Interviewer: How does a small helical binder grip a surface that mixes hydrophobic side chains with exposed backbone and charged loops? That is the problem at this site on a DinB-like domain-containing protein from Bacillales.

The target is: MKGGFVMQDYSFVWNQYDMIRGMFLEGLSKTSEQEAEIVPAGFKNNIHWNIGHILLTQDYLLFGPAEMKCPPSYAALFSPGTKPADWQGDVPSIEELAAQLKEQHARVKEQLQTKLNDPLPKPFQLGDKGVMNTYGEMMVFTLFHEGMHIGTISALRKAIAHSNA

The starting 72-residue minibinder is: MTPKEKKEALKRQKKAIKEFLEEVNPDVPKEKMKRLHEAIDKAKNYKEYVKAYAKIFMALSESYPRRVLLGF

Modelled complex:
Amino acid sequence: MKGGFVMQDYSFVWNQYDMIRGMFLEGLSKTSEQEAEIVPAGFKNNIHWNIGHILLTQDYLLFGPAEMKCPPSYAALFSPGTKPADWQGDVPSIEELAAQLKEQHARVKEQLQTKLNDPLPKPFQLGDKGVMNTYGEMMVFTLFHEGMHIGTISALRKAIAHSNA
Amino acid sequence: MTPKEKKEALKRQKKAIKEFLEEVNPDVPKEKMKRLHEAIDKAKNYKEYVKAYAKIFMALSESYPRRVLLGF
Repeated sequence: MKGGFVMQDYSFVWNQYDMIRGMFLEGLSKTSEQEAEIVPAGFKNNIHWNIGHILLTQDYLLFGPAEMKCPPSYAALFSPGTKPADWQGDVPSIEELAAQLKEQHARVKEQLQTKLNDPLPKPFQLGDKGVMNTYGEMMVFTLFHEGMHIGTISALRKAIAHSNA
Repeated sequence: MTPKEKKEALKRQKKAIKEFLEEVNPDVPKEKMKRLHEAIDKAKNYKEYVKAYAKIFMALSESYPRRVLLGF
């Protein structure tokens, strides 16, 4: 105990992160570039976009613009409000993104494993839904966010298999 | 894409991104948002646009509360 106060126990987070990223990377290894590029009917993005969006968003949320490792140009490719139909080159391949996801996984654990109870440099406002104040709160949110987009990729994969789009 | 198609796509992309920036950054003063729109409009090609948007993304992320839209 630190000065008689109990810190939040975030030890579960690292096992969850390993499982989620492991599932994501395994599914990615089975995804062809051709499949990843298809934008099926009813969707505005594709598997490729969702992969980059997971990478960019986690780096941004955990480290901020000054400390994130994603090239700033990824914001124009994978931020909310962008879509693959607008890409005109210099888009990293899904193989490059997979390598960056592996690097990110290791870096997040290395740099944040002892910091989850530390305050973020600036509280992060999640629209009108609330605020995240610590790295632990942010980390849990990034796990949820990755899971949501893994689910979107699953839906895209099914839509692609069902159509010739 | 042909050069004409690239130019038209960039025009559509600029419009969409400017609308998105206004939607998700309600706390940015109108005068500053106007200057951000002008910076986007000055980009003459895709590479200049990517650089302009990257700078805006970094600057807004440091300065203003930002909404994360549901359905990410």

Designer: It has to cover the nonpolar patches without stranding polar groups. All structures and outcomes here are computed, not measured in an assay.

Interviewer: Take the binder mutant Y46R+M58I. In helix 3, Y46 rests on target W87 and Q88, and M58 on target P65.

Designer: It is predicted to weaken binding, so the start remains the running best. I58 keeps its partner, while R46 gains a salt bridge to target D90 and a hydrogen bond to the target D86 backbone but leaves W87. The pose shifts and helix 1 loses contacts, suggesting that the polar gains don't replace aromatic packing.

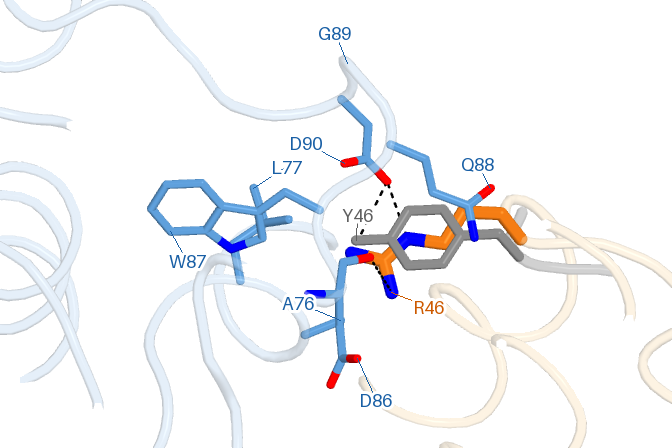
Y46R near target D86, W87, Q88 and D90, with the old side chain gray, the new one orange and target residues blue. Each close-up shows one of several predicted models, with close polar atoms joined by dashes; the text follows the consensus of the predictions, so the two can differ.

Interviewer: What about A9R+Y46F+K47L? Besides changing Y46, it replaces A9 and K47, which graze target Q88 and D90 respectively.

Designer: That is predicted to be severely damaging. No reliable bound arrangement emerges, so I can't single out a mutation.

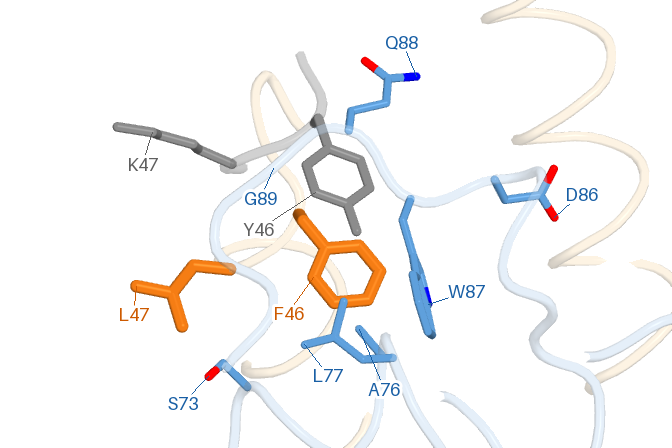
Y46F+K47L overlaid on the earlier pose, near target L77, W87 and Q88.

Interviewer: And Q13I+Y46S? Q13, in helix 1, lies against target D86, next to the loop residues Y46 covers.

Designer: Predicted binding is much weaker, again without a dependable pose. Serine may be too small to cover target W87, though Q13I could contribute.

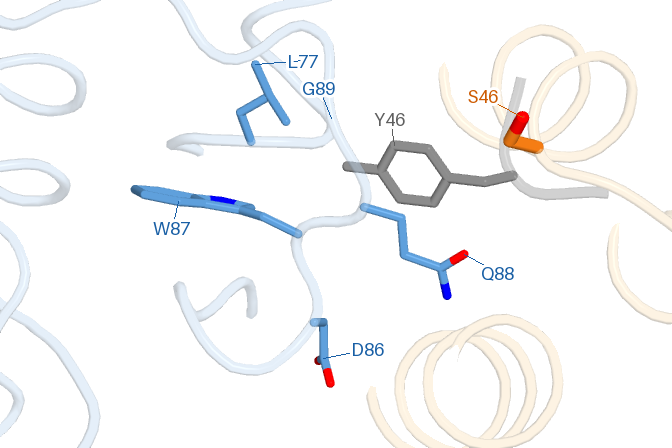
Y46S overlaid on the earlier pose, near target W87 and Q88.

Interviewer: In S61A+R66H+L70I, loop residue S61 hydrogen-bonds to target Y60, R66 in helix 4 leans on that ring, and L70 has no regular partner.

Designer: The combination is predicted to weaken binding greatly. The binder's placement becomes uncertain, perhaps because both contacts with that tyrosine are disturbed.

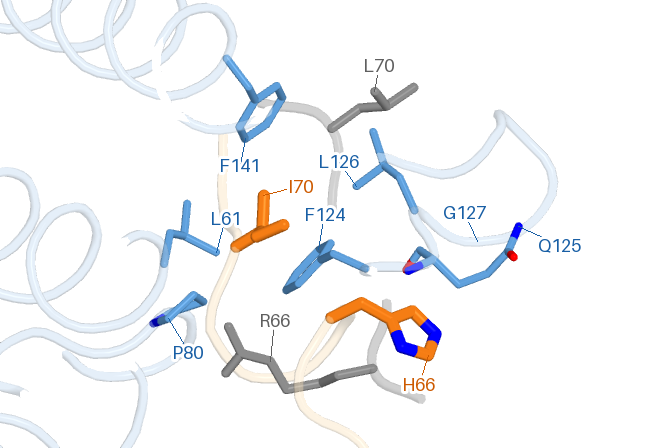
R66H+L70I near target F124, L126 and F141.

Interviewer: How does K6T+R67Q fare? K6, in helix 1, touches target Q88 and makes a backbone hydrogen bond to it, while R67 has no lasting contact.

Designer: It is predicted to be very damaging. Helix 1 may lose an anchor, but there is no trustworthy pose to check.

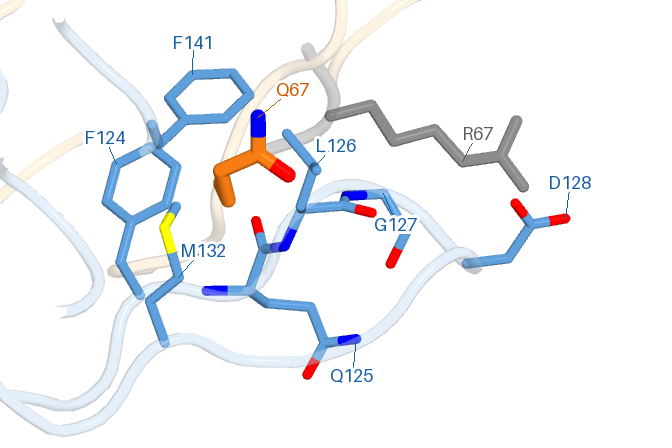
R67Q overlaid on the earlier pose, near target F124, Q125 and L126.

Interviewer: Consider V50L+F72L. V50, in helix 3, sits against target S73 and A76, and the terminal F72 against target M148.

Designer: Binding is predicted to weaken. L50 trades target S73 for L77, and L72 finds no stable partner. Leucine may fit less neatly at 50 and offer too little surface at 72.

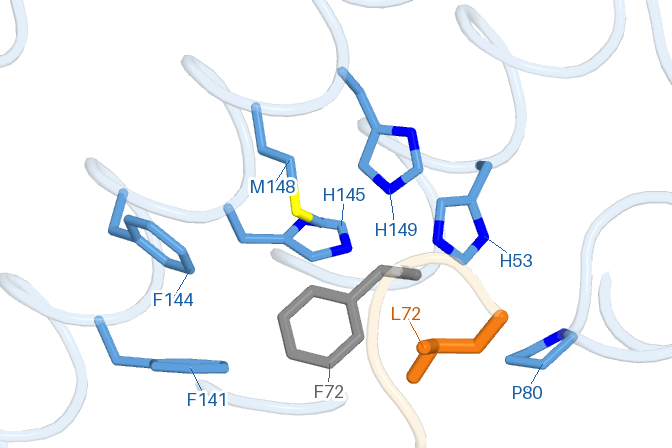
F72L near target F144, H145 and M148.

Interviewer: What of A16R+A59D, in helices 1 and 3? Neither alanine consistently meets the target.

Designer: This pair is predicted to strengthen binding and becomes the running best. R16 forms a salt bridge with target D86 and lies along target K83, despite their like charges. D59 stays out of contact, so the bridge is the likelier cause.

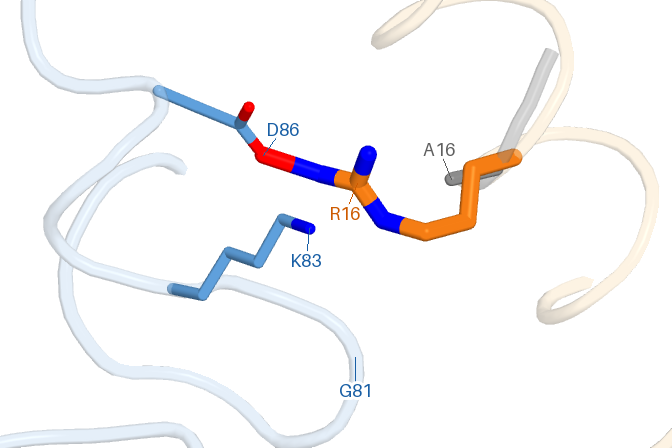
A16R near target G81, K83 and D86.

Interviewer: From there, R16G+Y53F changes that arginine and Y53, which covers target A75 and A76 from helix 3.

Designer: It is predicted to weaken binding sharply and is dropped. F53 keeps the same partners, but G16 has none, and binder R12 takes over the bridge to target D86. Losing R16 probably matters most, and glycine may also loosen the helix.

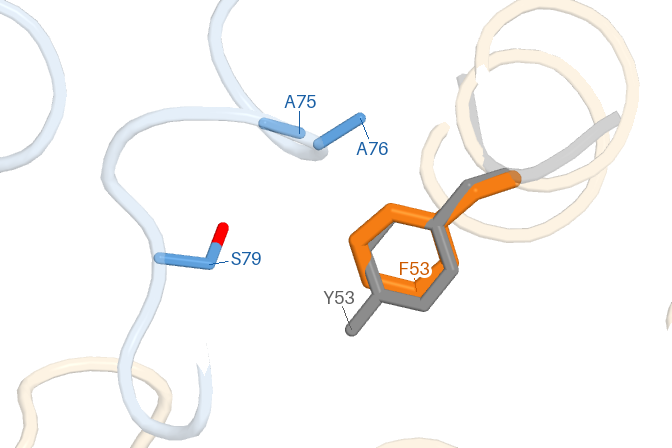
Y53F near target A75, A76 and S79.

Interviewer: And F20Y+S63E? F20, in helix 1, lies over target P80 and G81, while S63, in helix 4, has no steady partner.

Designer: The mutations are predicted to be tolerated, with no real gain, so the running best stands. Y20 keeps target P80, E63 only brushes target K122, and helix 1 adds contacts that apparently bring little net benefit.

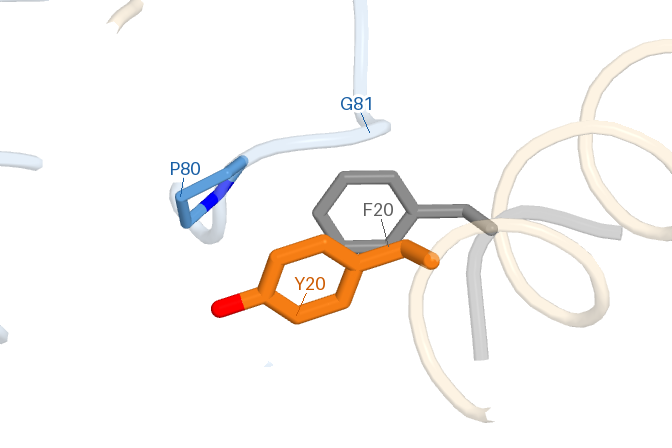
F20Y beside target P80 and G81.

Interviewer: L10K+Y49R replaces residues in helices 1 and 3 that just skim target Q88 and A76 respectively.

Designer: A large loss of binding is predicted, with no reliable pose. Such light contacts don't explain it, though the new charges might disrupt the binder's own packing.

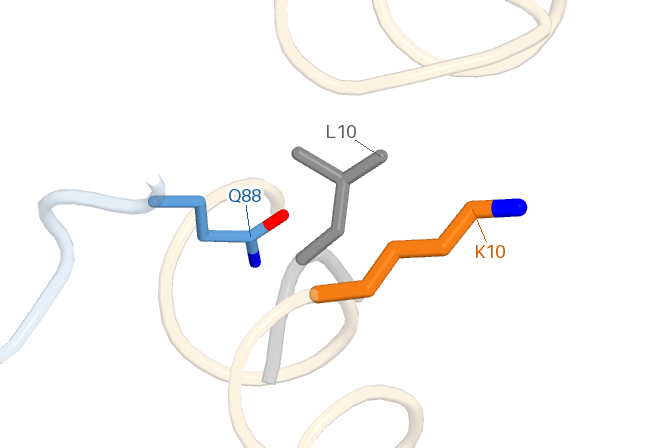
L10K near target Q88.

Interviewer: What happens with Q13M+F20Y+Y46F? Q13 meets target D86, F20 target P80 and G81, and Y46 target W87 and Q88.

Designer: It is predicted to be advantageous, and all three carry forward. The old partners remain, F46 adds target L77, and binder S61 regains its hydrogen bond to target Y60. A ring without a hydroxyl may suit that leucine. Still, Y46F also appears in an earlier losing mutant, so its companions seem to matter.

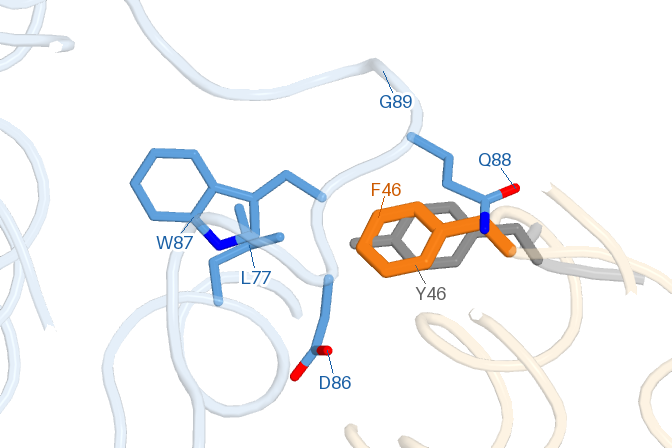
Y46F near target L77, W87 and Q88.

Interviewer: R35E+P65Q alters helices 2 and 4, where neither residue has a persistent target contact.

Designer: Predicted binding strengthens, making this the running best. E35 stays clear, but Q65 hydrogen-bonds to target Y60 and nestles against it and the target's own P65. Binder S61 releases that tyrosine, binder E62 gains a backbone hydrogen bond to it, and L69 reaches target L56. Replacing proline plausibly lets helix 4 settle differently while adding a polar partner.

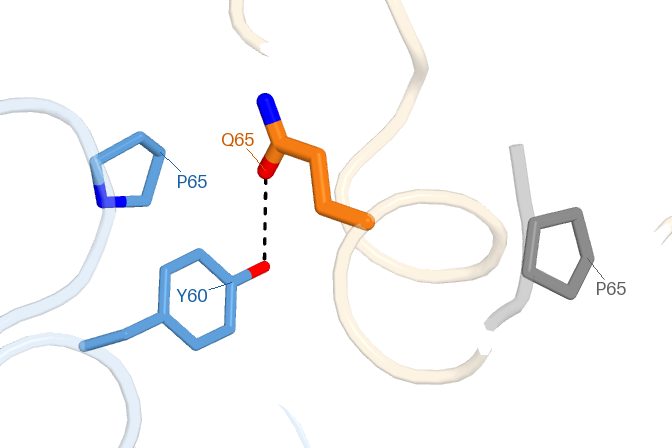
P65Q near target Y60 and P65, with the old binder overlaid on the new pose.

Interviewer: How about L10I+Y20W+R66K? L10 grazes target Q88, Y20 covers target P80 and G81, and R66 now rests on target F124.

Designer: The set is predicted to be damaging and isn't kept. Those partners all remain, K66 adds a hydrogen bond to the target Q125 backbone, and binder E62 forms a salt bridge with target K122. The contacts don't account for the loss.

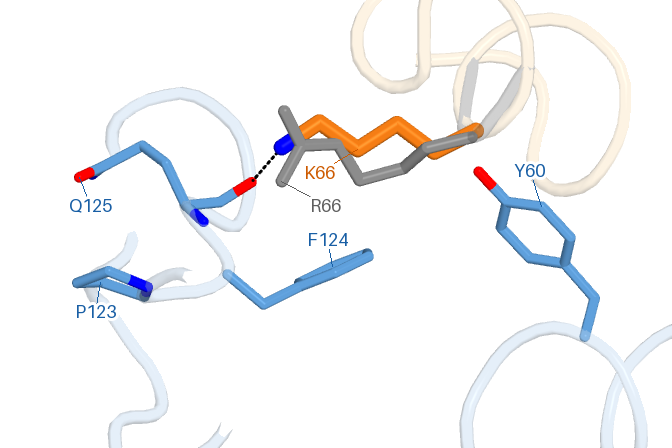
R66K near target Y60, F124 and Q125.

Interviewer: In V50T+L69Y, the valine touches target S73 and A76, and the leucine, in helix 4, target L56 and Y60.

Designer: This is predicted to weaken binding substantially. T50 retains only target A76, Y69 leaves its patch and scarcely reaches target P80, and binder E62 and Q65 lose their hydrogen bonds to target Y60. Tyrosine may be too bulky here, though the more polar threonine could share the blame.

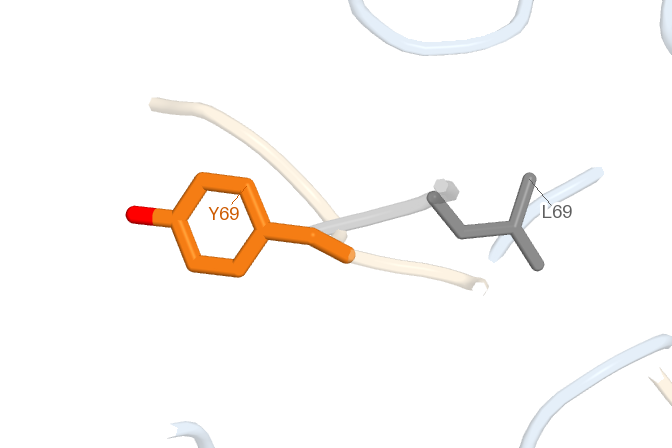
L69Y with the old binder overlaid on the new pose and no target residue near enough to draw.

Interviewer: And F57D+M58P, in helix 3? F57 contacts target Y60 and A75, and M58 target P65 and P72.

Designer: They are predicted to be highly damaging, leaving no credible pose. Aspartate likely puts a charge on a nonpolar patch, and proline may break the helix.

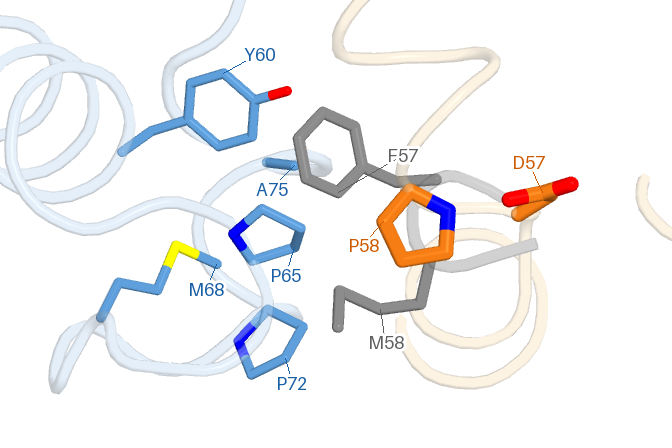
F57D+M58P overlaid on the earlier pose, near target Y60, P65, P72 and A75.

Interviewer: What does F46Y+F72L do? F46 lies against target L77, W87 and Q88, and F72 now against target L126.

Designer: Binding is predicted to be far weaker, so neither is kept. Y46 gains a hydrogen bond to the target G89 backbone but gives up target L77, while L72 still touches target L126. That fits a preference for phenylalanine at 46, although both mutants carrying F72L lose ground too.

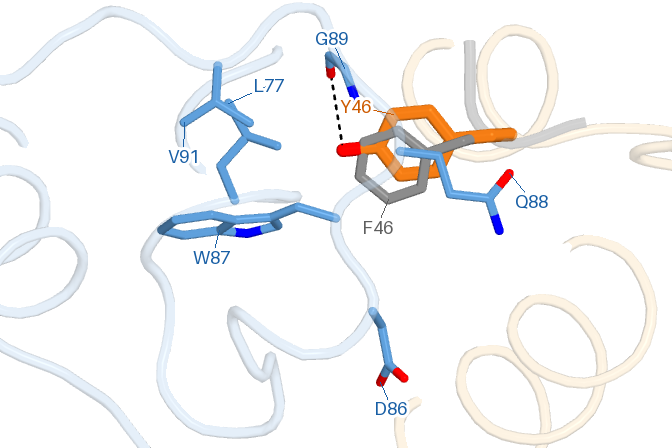
F46Y near target L77, W87, Q88 and G89.

Interviewer: Which design comes out best overall?

Designer: The one carrying Q13M+A16R+F20Y+R35E+Y46F+A59D+P65Q, which is predicted to bind far more strongly than the start.

Its sequence is: MTPKEKKEALKRMKKRIKEYLEEVNPDVPKEKMKELHEAIDKAKNFKEYVKAYAKIFMDLSESYQRRVLLGF

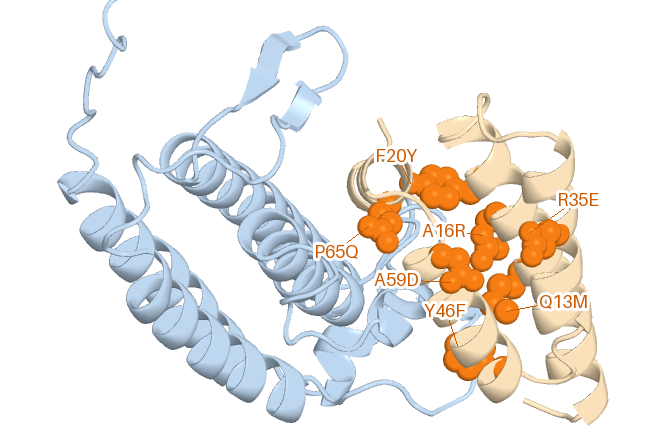
The final complex, with the target pale blue, the binder pale orange and side chains that differ from the start as orange spheres.

Interviewer: So what does this target want from a binder?

Designer: The predictions favor a hydrophobic face on helix 3: phenylalanine at 46 against target L77 and W87, a compact valine at 50, and Y53, F57 and M58 across target A75, A76, Y60, P65 and P72. On helix 1, they favor arginine at 16 beside target D86, and accept methionine at 13 and phenylalanine or tyrosine at 20 over target P80. Toward the binder's end, they favor glutamine at 65 to hydrogen-bond with target Y60, leucine at 69 against target L56, and phenylalanine at 72.

They disfavor small or charged residues at 46, charge or proline on the helix 3 face, glycine at 16 and a bulky ring at 69. Because the mutations come in groups, each preference is an inference, and extra hydrogen bonds or salt bridges alone don't guarantee stronger predicted binding.